Side-chain replacements at an antibody interface with a HicA family toxin

The target was a bacterial addiction module toxin of the HicA family: MKPKKVIKVLERNGFIVHHTTGSHYILKKEKLRVTILYHNKDLKPGTLASIIKQAGLTVDEFLDLL

The starting binder was an antibody Fv: VH: QVQLVQSGAEVKKPGSSVKVSCKASGGTYSSNFFSWVRQAPGQGLEYLGWINLTTGETKYNEKFKGRVTITADKSTSTAYMELSSLRSEDTAVYYCARNARLPDGFGGIGAYWGQGTMVTVSS VL: DVVMTQSPLSLPVTLGQPASISCRSSQSLVDLFGLNDLYWFQQRPGQSPRRLIYKASNRDSGVPDRFSGSGSGTDFTLKISRVEAEDVGVYYCMQRAKHPKTFGQGTKLEIK

Predicted structure:
């Protein structure tokens, strides 16, 4: 799962790319903030799980949005 | 903590439509997904689809192609399921269900269920 | 659609004895985290479904430890180590690995 795909999934859950700082995408929804280091490699499972948690999603909800 | 209260039972004629509501109340809850499942008398469970309250996005079981519509009102935490062109085979209890956050961060589907709404289709 | 096949469909059990319910899927249920997207629900007479097991083997909050789930890929099992009277009802497996989510036919557990 690459950062580009994860960003798309979060946008489908109402996140907006608020701004970028260097290689970091800052996504916001209500009080939630998610920072994603953008690169062309697959995210490690632990990094992906952390992003999903920061987004206020369960893993199942994230997978439903794929 | 989270309670899902559904609208009352309905009796419908073939060819008509039914709209069932599901209101969420109580507790603090971060997920805005509502799912709908039905159960014909003496039969098993059948998935209809879901709505994401945050975006309004829906996803339906293609078996009900064009007959099921799921909507929501975020301001009242209420989801609706409308089934059109009713047939006798649509006689069932209709359930709404919602996710819960789990301690391990995995799962969450079907944690809370409404009481069910009986829809009877008879001529 | 992924077909979920339960066996047995009817399960009479003596109080205090073990019970075992099989669920087989027509496709692998492994997700991108290597977990099995298989869930078990209990429906007591006259009640709404209640989740027992998530991701094949994890007990939900408040579910007694006599319930356990196991299996992987396409073959899954729900076990009750010692059946109690309150366990009467219908048990459903459900997959969410592929849209649409699908349930098994149900296994009716009764005390004989």
């Amino acid at each position: 799962m690459k950062p580009k795909k994860v960003i798309k999934v979060l946008e489908r859950n109402g996140f907006i790319v608020h701004h970028t700082t260097g290689s970091h995408y800052i996504l916001k929804k209500e009080k939630l903030r998610v920072t994603i280091l953008y690169h062309n490699k697959d995210l490690k499972p632990g990094t992906l799980a952390s992003i999903i948690k920061q987004a206020g999603l369960t893993v199942d909800e994230f997978l439903d949005l794929l | 903590q989270v309670q899902l209260v559904q609208s009352g039972a309905e009796v419908k004629k073939p060819g008509s439509s039914v709209k069932v509501s599901c209101k969420a109340s109580g507790g603090t809850y971060s997920s805005n997904f509502f799912s709908w499942v039905r159960q014909a008398p003496g039969q098993g469970l059948e998935y209809l689809g879901w709505i994401n309250l945050t975006t309004g996005e829906t996803k339906y079981n293609e078996k009900f192609k064009g007959r099921v519509t799921i909507t929501a009102d975020k301001s009242t935490s209420t989801a609706y399921m409308e089934l059109s062109s009713l047939r006798s085979e649509d006689t069932a209890v209709y359930y709404c269900a919602r996710n819960a956050r789990l301690p391990d961060g995995f799962g969450g589907i079907g944690a809370y269920w409404g009481q069910g709404t009986m829809v009877t289709v008879s001529s | 659609d992924v077909v979920m096949t339960q066996s047995p469909l009817s399960l009479p059990v003596t109080l205090g004895q073990p019970a075992s319910i099989s669920c087989r899927s027509s496709q692998s249920l492994v997700d991108l985290f290597g977990l099995n997207d298989l869930y078990w629900f209990q429906q007591r007479p006259g009640q709404s479904p209640r989740r027992l097991i998530y991701k094949a083997s994890n007990r939900d909050s408040g579910v007694p430890d006599r319930f356990s789930g196991s299996g992987s890929g396409t073959d899954f099992t729900l076990k009750i180590s010692r059946v109690e009277a309150e366990d009467v009802g219908v048990y459903y497996c459900m997959q969410r690995a592929k849209h649409p989510k699908t349930f098994g036919q149900g296994t009716k557990l009764e005390i004989k």

The site centered on the target stretch from Gly56 to Leu66, where acidic Asp60, Glu61 and Asp64 lay among hydrophobic residues. The heavy chain also reached toward Arg12, Asn13 and Lys29, while the light chain covered a nonpolar patch of Pro45, Leu48, Ala49 and Ile52. Binder residues carry H: (heavy) or L: (light), target residues have no prefix, and numbering is sequential along each chain. All structures and statements about binding came from computation, not experiment. Each variant was built on and compared with the template, the best design up to that point.

1. Replacing H:Ser30 with Asn, H:Ser31 with Ile and H:Ile109 with Leu left predicted affinity about the same, and the template was retained. In CDR-H1, H:Ile31 traded a hydrogen bond to Glu61 for packing against Leu57, while position 30 still only grazed Gly56. In CDR-H3, H:Leu109 lost the isoleucine's contact with Asp60. The effects may have been small or may have offset one another.

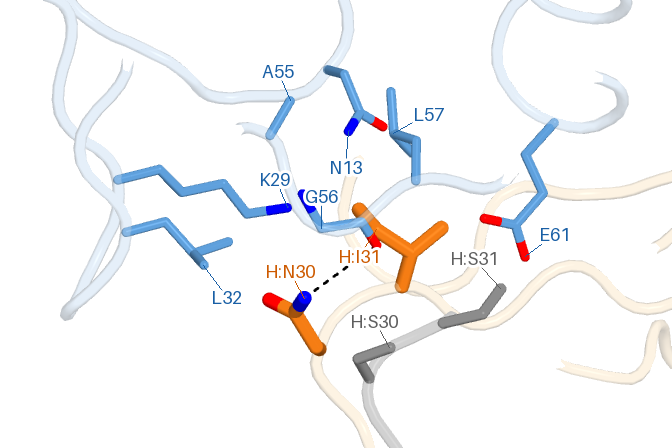
H:Ser31 to Ile and H:Ser30 to Asn near Gly56, Leu57 and Glu61, with old side chains gray, new ones orange and target residues blue. Here and below, any dashes link polar atoms that lie close in one sampled model; the discussion ignores those that don't recur across predictions.

2. The combination of H:Phe33 to Tyr, H:Gly108 to Tyr and L:Arg96 to His was computed to be unfavorable and was dropped. In the template, H:Phe33 lay against Glu61 and Leu65, the H:Gly108 backbone hydrogen-bonded to Asp60, and L:Arg96 formed salt bridges with Asp60 and Asp64. The variant could not be placed reliably, so its contacts were unknown. A shorter, mostly neutral histidine would plausibly serve two carboxylates poorly, but its effect was not isolated.

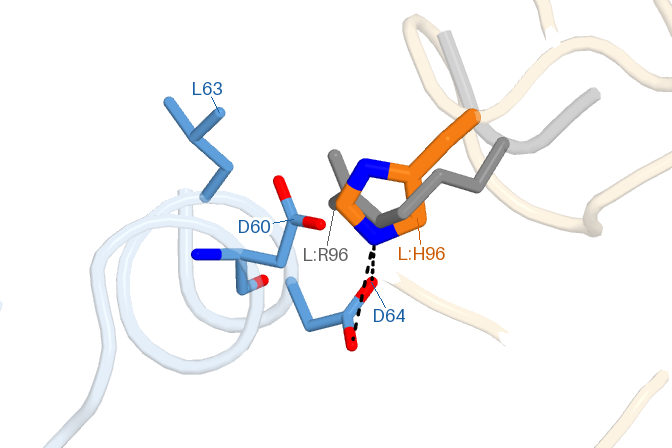
L:Arg96 to His, with Asp60, Leu63 and Asp64.

3. Together, H:Ser31 to Asn, H:Asn52 to Tyr and H:Thr54 to Gln were expected to enhance affinity, and this variant became the template. H:Asn31 kept the hydrogen bond to Glu61 and added one to the Gly56 backbone. In CDR-H2, H:Tyr52 preserved the bond to Asn13 while packing against Asn13 and Leu65, and the longer H:Gln54 hydrogen-bonded to Lys29. These gains apparently outweighed the loss of CDR-H3 contacts with Val59 and of a salt bridge between H:Glu57 and Arg12.

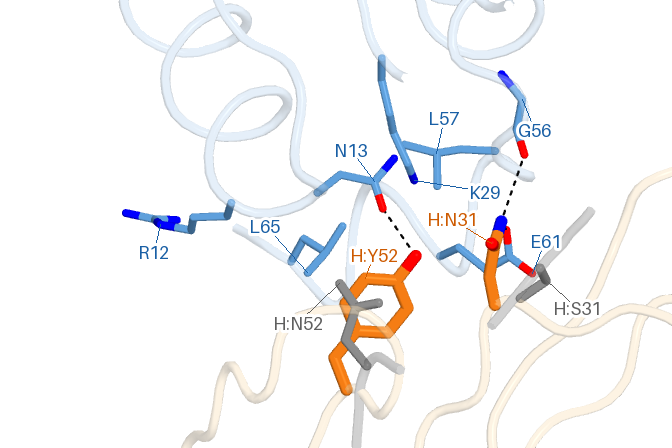
H:Asn52 to Tyr and H:Ser31 to Asn, with Asn13, Gly56, Glu61 and Leu65.

4. The single replacement H:Gly107 to Phe was expected to reduce affinity and was not kept. The glycine backbone in CDR-H3 had hydrogen-bonded to Asp60, whereas phenylalanine rested against Thr58 and Glu61. L:Arg96 also lost its packing with Leu63. A bulky residue may have disturbed a loop shape that glycine allowed.

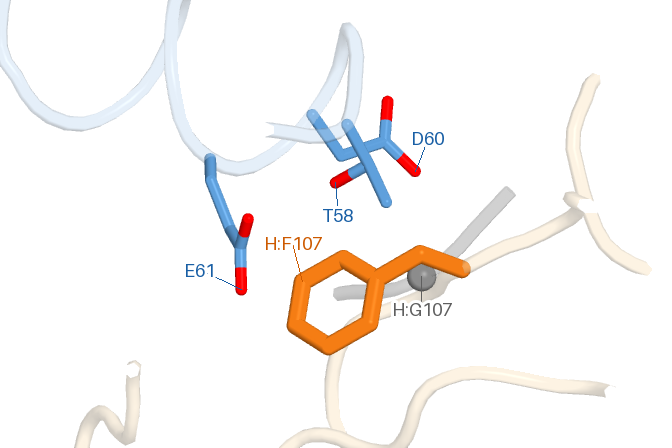
H:Gly107 to Phe beside Thr58, Asp60 and Glu61.

5. Changing H:Glu57 to Tyr was computed to be strongly favorable and gave the next template. This CDR-H2 glutamate had packed against Arg12 without a salt bridge. Tyrosine kept the packing and added a hydrogen bond to Arg12, and H:Trp50 came into contact with Asp64. The broad ring probably offered a better surface for the arginine's long chain and flat guanidinium group.

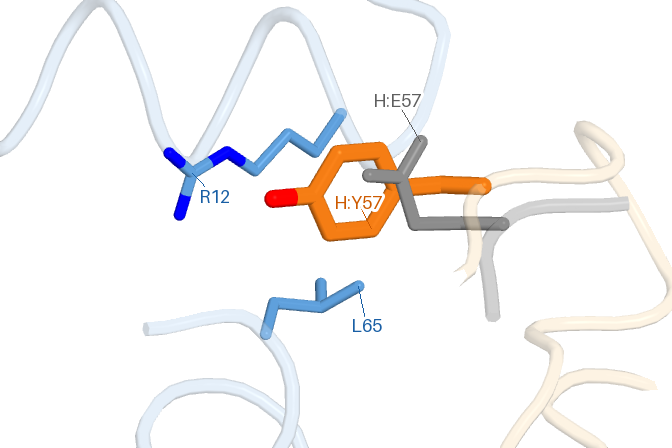
H:Glu57 to Tyr, with Arg12 and Leu65.

6. H:Lys59 to Val was computed to be roughly neutral, so the lysine stayed. It had hydrogen-bonded from CDR-H2 to the Leu66 backbone, but had also placed a positive charge near Arg12. Valine made no lasting contact, while H:Tyr57 gained packing with Leu65. Relief of repulsion may have balanced the lost bond.

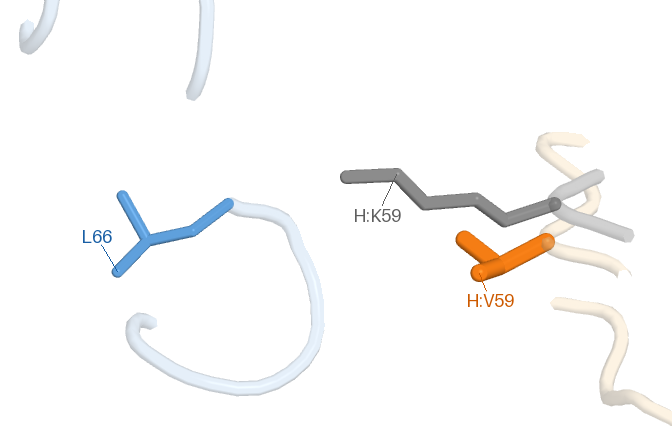
H:Lys59 to Val near Leu66.

7. A variant carrying H:Tyr57 to Arg, H:Arg101 to Gly and H:Gly107 to Leu was expected to reduce affinity greatly and was discarded. H:Arg57 still touched Arg12, but with a like charge and no hydrogen bond. Removing the H:Arg101 side chain cost CDR-H3 a salt bridge with Glu61 and a bond to the Gly56 backbone. H:Leu107 exchanged the backbone bond to Asp60 for contact with Thr58. Any of the three could have contributed.

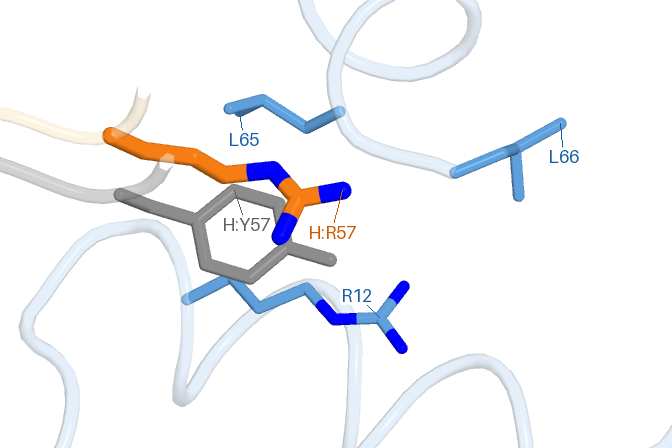
H:Tyr57 to Arg, with Arg12, Leu65 and Leu66.

8. H:Ile109 to Thr, L:Leu32 to Ile and L:Asp37 to Tyr were jointly computed to be favorable, and all three entered the template. In CDR-L1, L:Tyr37 removed a negative charge beside Asp60 and packed against Leu63, while position 32 shifted from Met1 to Pro45. H:Thr109 had no stable contact. Elsewhere, H:Trp50 bonded to the Asp64 backbone, and H:Tyr57 gave up its hydrogen bond to Arg12 while gaining Leu65 packing and a bond to the Leu66 backbone. Relief of charge repulsion was a plausible contributor, though never tested alone.

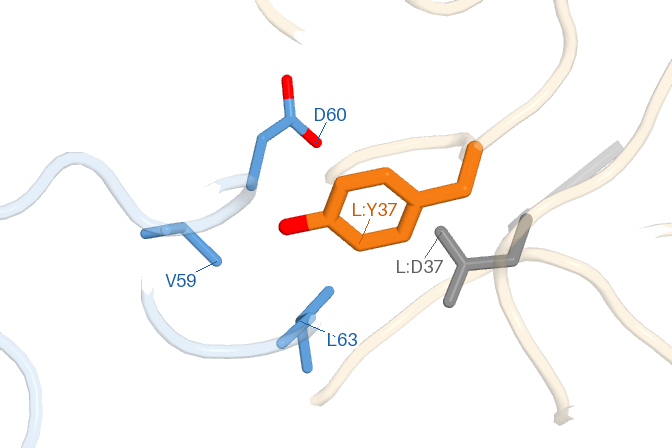
L:Asp37 to Tyr beside Val59, Asp60 and Leu63.

9. With H:Tyr29 to Phe, H:Gln54 to Tyr and H:Tyr57 to Thr, predicted affinity fell sharply, and the template stood. Lacking the hydroxyl, H:Phe29 in CDR-H1 lost a hydrogen bond to Glu61. H:Thr57 still met Arg12 but no longer reached Leu65 or Leu66. H:Tyr54 traded the bond to Lys29 for one to Glu30 and packed against Gly14, Lys29 and Glu30, yet these new contacts did not rescue the combination.

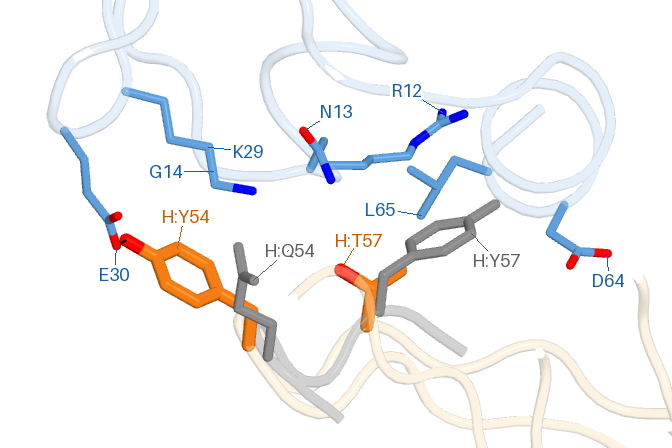
H:Gln54 to Tyr and H:Tyr57 to Thr, with Arg12, Gly14, Lys29, Glu30 and Leu65.

10. Reverting H:Tyr57 to Glu was computed to be strongly unfavorable, and tyrosine was retained. Glutamate formed a salt bridge with Arg12 but gave up the packing against Arg12 and Leu65 and the bond to Leu66. H:Tyr29 and H:Asn31 also lost their hydrogen bonds to Glu61. Charge pairing seemed to be worth less here than the ring's reach across several residues.

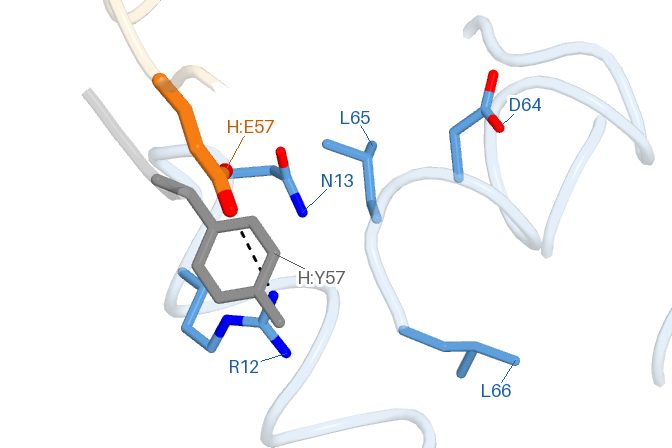
H:Tyr57 to Glu, with Arg12, Leu65 and Leu66.

11. The replacements H:Tyr52 to Asn, H:Gln54 to Thr and L:Tyr37 to Glu were expected to reduce affinity markedly and were set aside. H:Asn52 still bonded to Asn13 but lacked the ring's packing against Asn13 and Leu65, and H:Thr54 lost the bond to Lys29. L:Glu37 surrendered the Leu63 contact and returned a negative charge to the neighborhood of Asp60. Lost contacts and renewed repulsion may both have mattered.

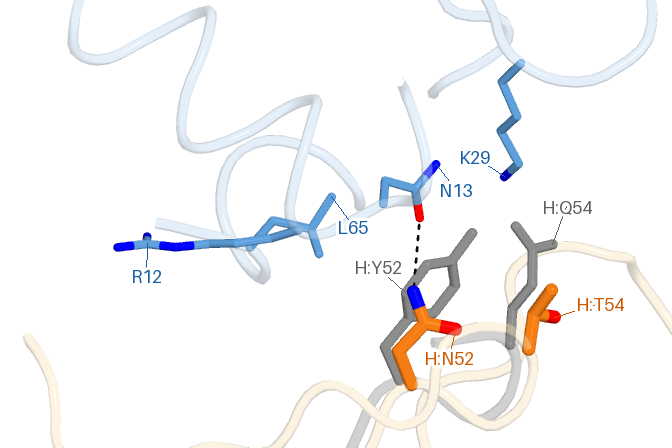
H:Tyr52 to Asn and H:Gln54 to Thr near Asn13, Lys29 and Leu65.

12. Combining H:Tyr29 to Leu, H:Asn99 to Gln and L:Arg96 to Tyr was computed to be highly unfavorable, leaving the template unchanged. In CDR-L3, L:Tyr96 touched Asp60 and Asp64 and hydrogen-bonded to the latter, but could not reproduce the arginine's salt bridges. H:Leu29 lost the bond to Glu61, while H:Gln99 in CDR-H3 gained one to Asp64. Neutral donors may have been poor substitutes for a cation on this acidic surface.

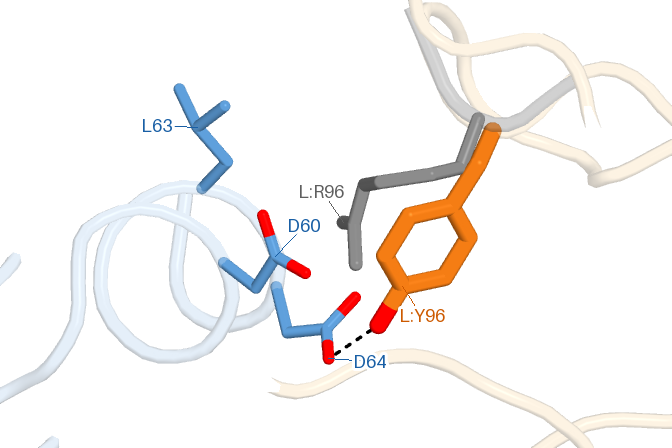
L:Arg96 to Tyr, with Asp60, Leu63 and Asp64.

13. For H:Asn31 to Thr, H:Asn32 to Leu and L:Ile32 to Leu, a large reduction in affinity was expected, and none was adopted. H:Thr31 stayed against Glu61 but bonded to neither it nor Gly56. Heavy-chain position 32 had no persistent contact before or after, and L:Leu32 added Leu48 to the Pro45 contact. The missing hydrogen bonds were the most visible explanation, although H:Leu32 could have altered the loop itself.

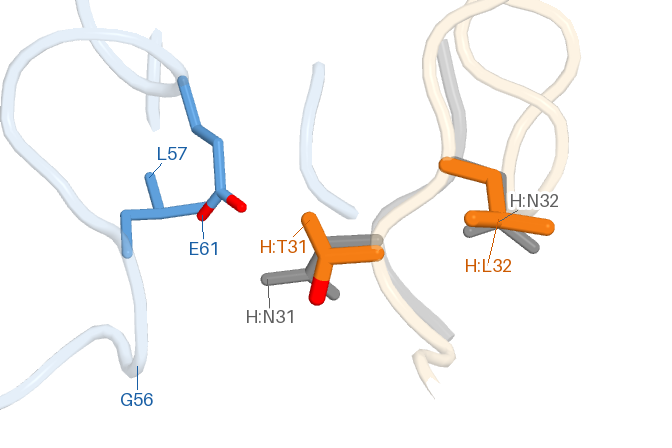
H:Asn31 to Thr and H:Asn32 to Leu beside Gly56, Leu57 and Glu61.

14. The set of H:Asn31 to Ser, H:Gln54 to Val and H:Tyr57 to Glu was computed to be very unfavorable and was rejected. H:Ser31 kept only packing against Glu61, nonpolar H:Val54 could not bond to Lys29, and H:Glu57 merely brushed Leu65. Hydrogen bonds thus disappeared at all three positions, which probably loosened both CDR-H1 and CDR-H2.

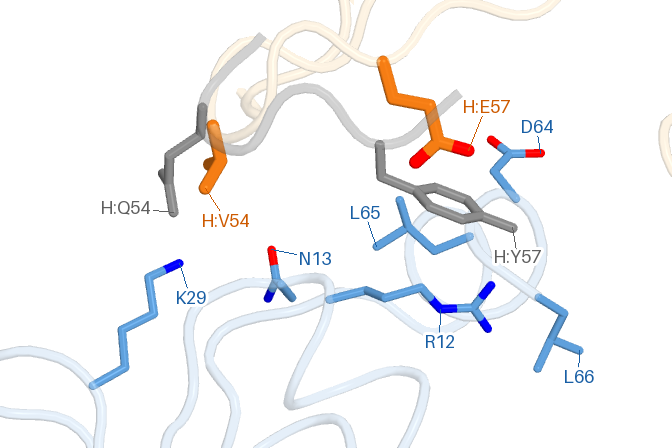
H:Tyr57 to Glu and H:Gln54 to Val, with Arg12, Asn13, Lys29 and Leu65.

15. On its own, H:Asn31 to Ser was expected to reduce affinity greatly, so asparagine remained. Serine held no steady contact where asparagine had linked Gly56 and Glu61, and H:Tyr29 lost its bond to Glu61 as well. New bonds from H:Tyr57 to Arg12 and H:Asn99 to Asp64 did not compensate. The longer amide seemed able to bridge two partners that a short hydroxyl could not.

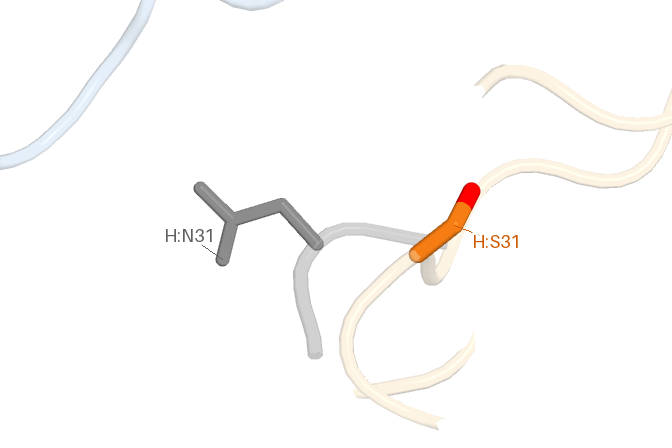
H:Asn31 to Ser, with the old binder laid onto the new pose and no target residue close enough to be drawn.

16. Replacing H:Tyr57 with Ile was computed to be strongly unfavorable and was not carried forward. Isoleucine only grazed Arg12 and lost the contacts with Leu65 and Leu66, while H:Trp50 lost its bond to the Asp64 backbone. Hydrophobicity alone therefore appeared insufficient without the length, flat face and hydroxyl of tyrosine.

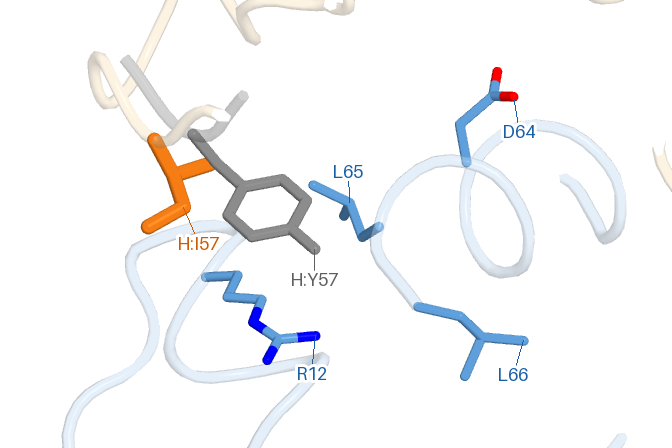
H:Tyr57 to Ile, with Arg12, Asp64, Leu65 and Leu66.

The best design overall was variant 8, which also carried the replacements of variants 3 and 5. Its interface was modelled with confidence, and it was computed to be far more favorable than the start. Its sequence was: VH: QVQLVQSGAEVKKPGSSVKVSCKASGGTYSNNFFSWVRQAPGQGLEYLGWIYLQTGYTKYNEKFKGRVTITADKSTSTAYMELSSLRSEDTAVYYCARNARLPDGFGGTGAYWGQGTMVTVSS VL: DVVMTQSPLSLPVTLGQPASISCRSSQSLVDIFGLNYLYWFQQRPGQSPRRLIYKASNRDSGVPDRFSGSGSGTDFTLKISRVEAEDVGVYYCMQRAKHPKTFGQGTKLEIK

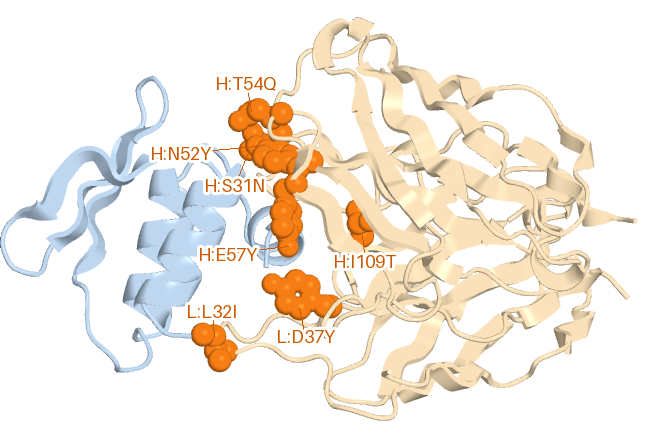
The whole final complex, with the target pale blue, the binder pale orange and side chains that differ from the start as orange spheres.

Taken together, the predictions favored aromatic side chains against Arg12, Asn13 and Leu65, and hydrogen-bond donors and cations against the acidic helix. The clearest preferences, each isolated by single replacements, were for H:Tyr57, spanning Arg12, Leu65 and Leu66, and for the amide of H:Asn31, joining Gly56 to Glu61. H:Tyr52 against Asn13 and Leu65, H:Gln54 at Lys29 and L:Tyr37 against Leu63 were supported only as parts of combinations.

The favored interface also kept much of the starting design. L:Arg96, L:Lys55 and L:Lys101 supplied positive charge to Asp60 and Asp64, as H:Arg101 did to Glu61, and L:Tyr39 and H:Tyr29 added hydrogen bonds to Asp60 and Glu61, respectively. H:Phe33 lay along the same helix, and L:Phe33, which was never varied, covered the nonpolar patch around Leu48.

The predictions disfavored glutamate or isoleucine in place of H:Tyr57, serine in place of H:Asn31, and a bulky ring in place of H:Gly107. Less directly, they argued against removing H:Arg101 or L:Arg96, and against placing an acidic side chain beside Asp60. An added contact, even a salt bridge, was no guarantee of higher predicted affinity when it displaced a side chain that engaged several target residues at once.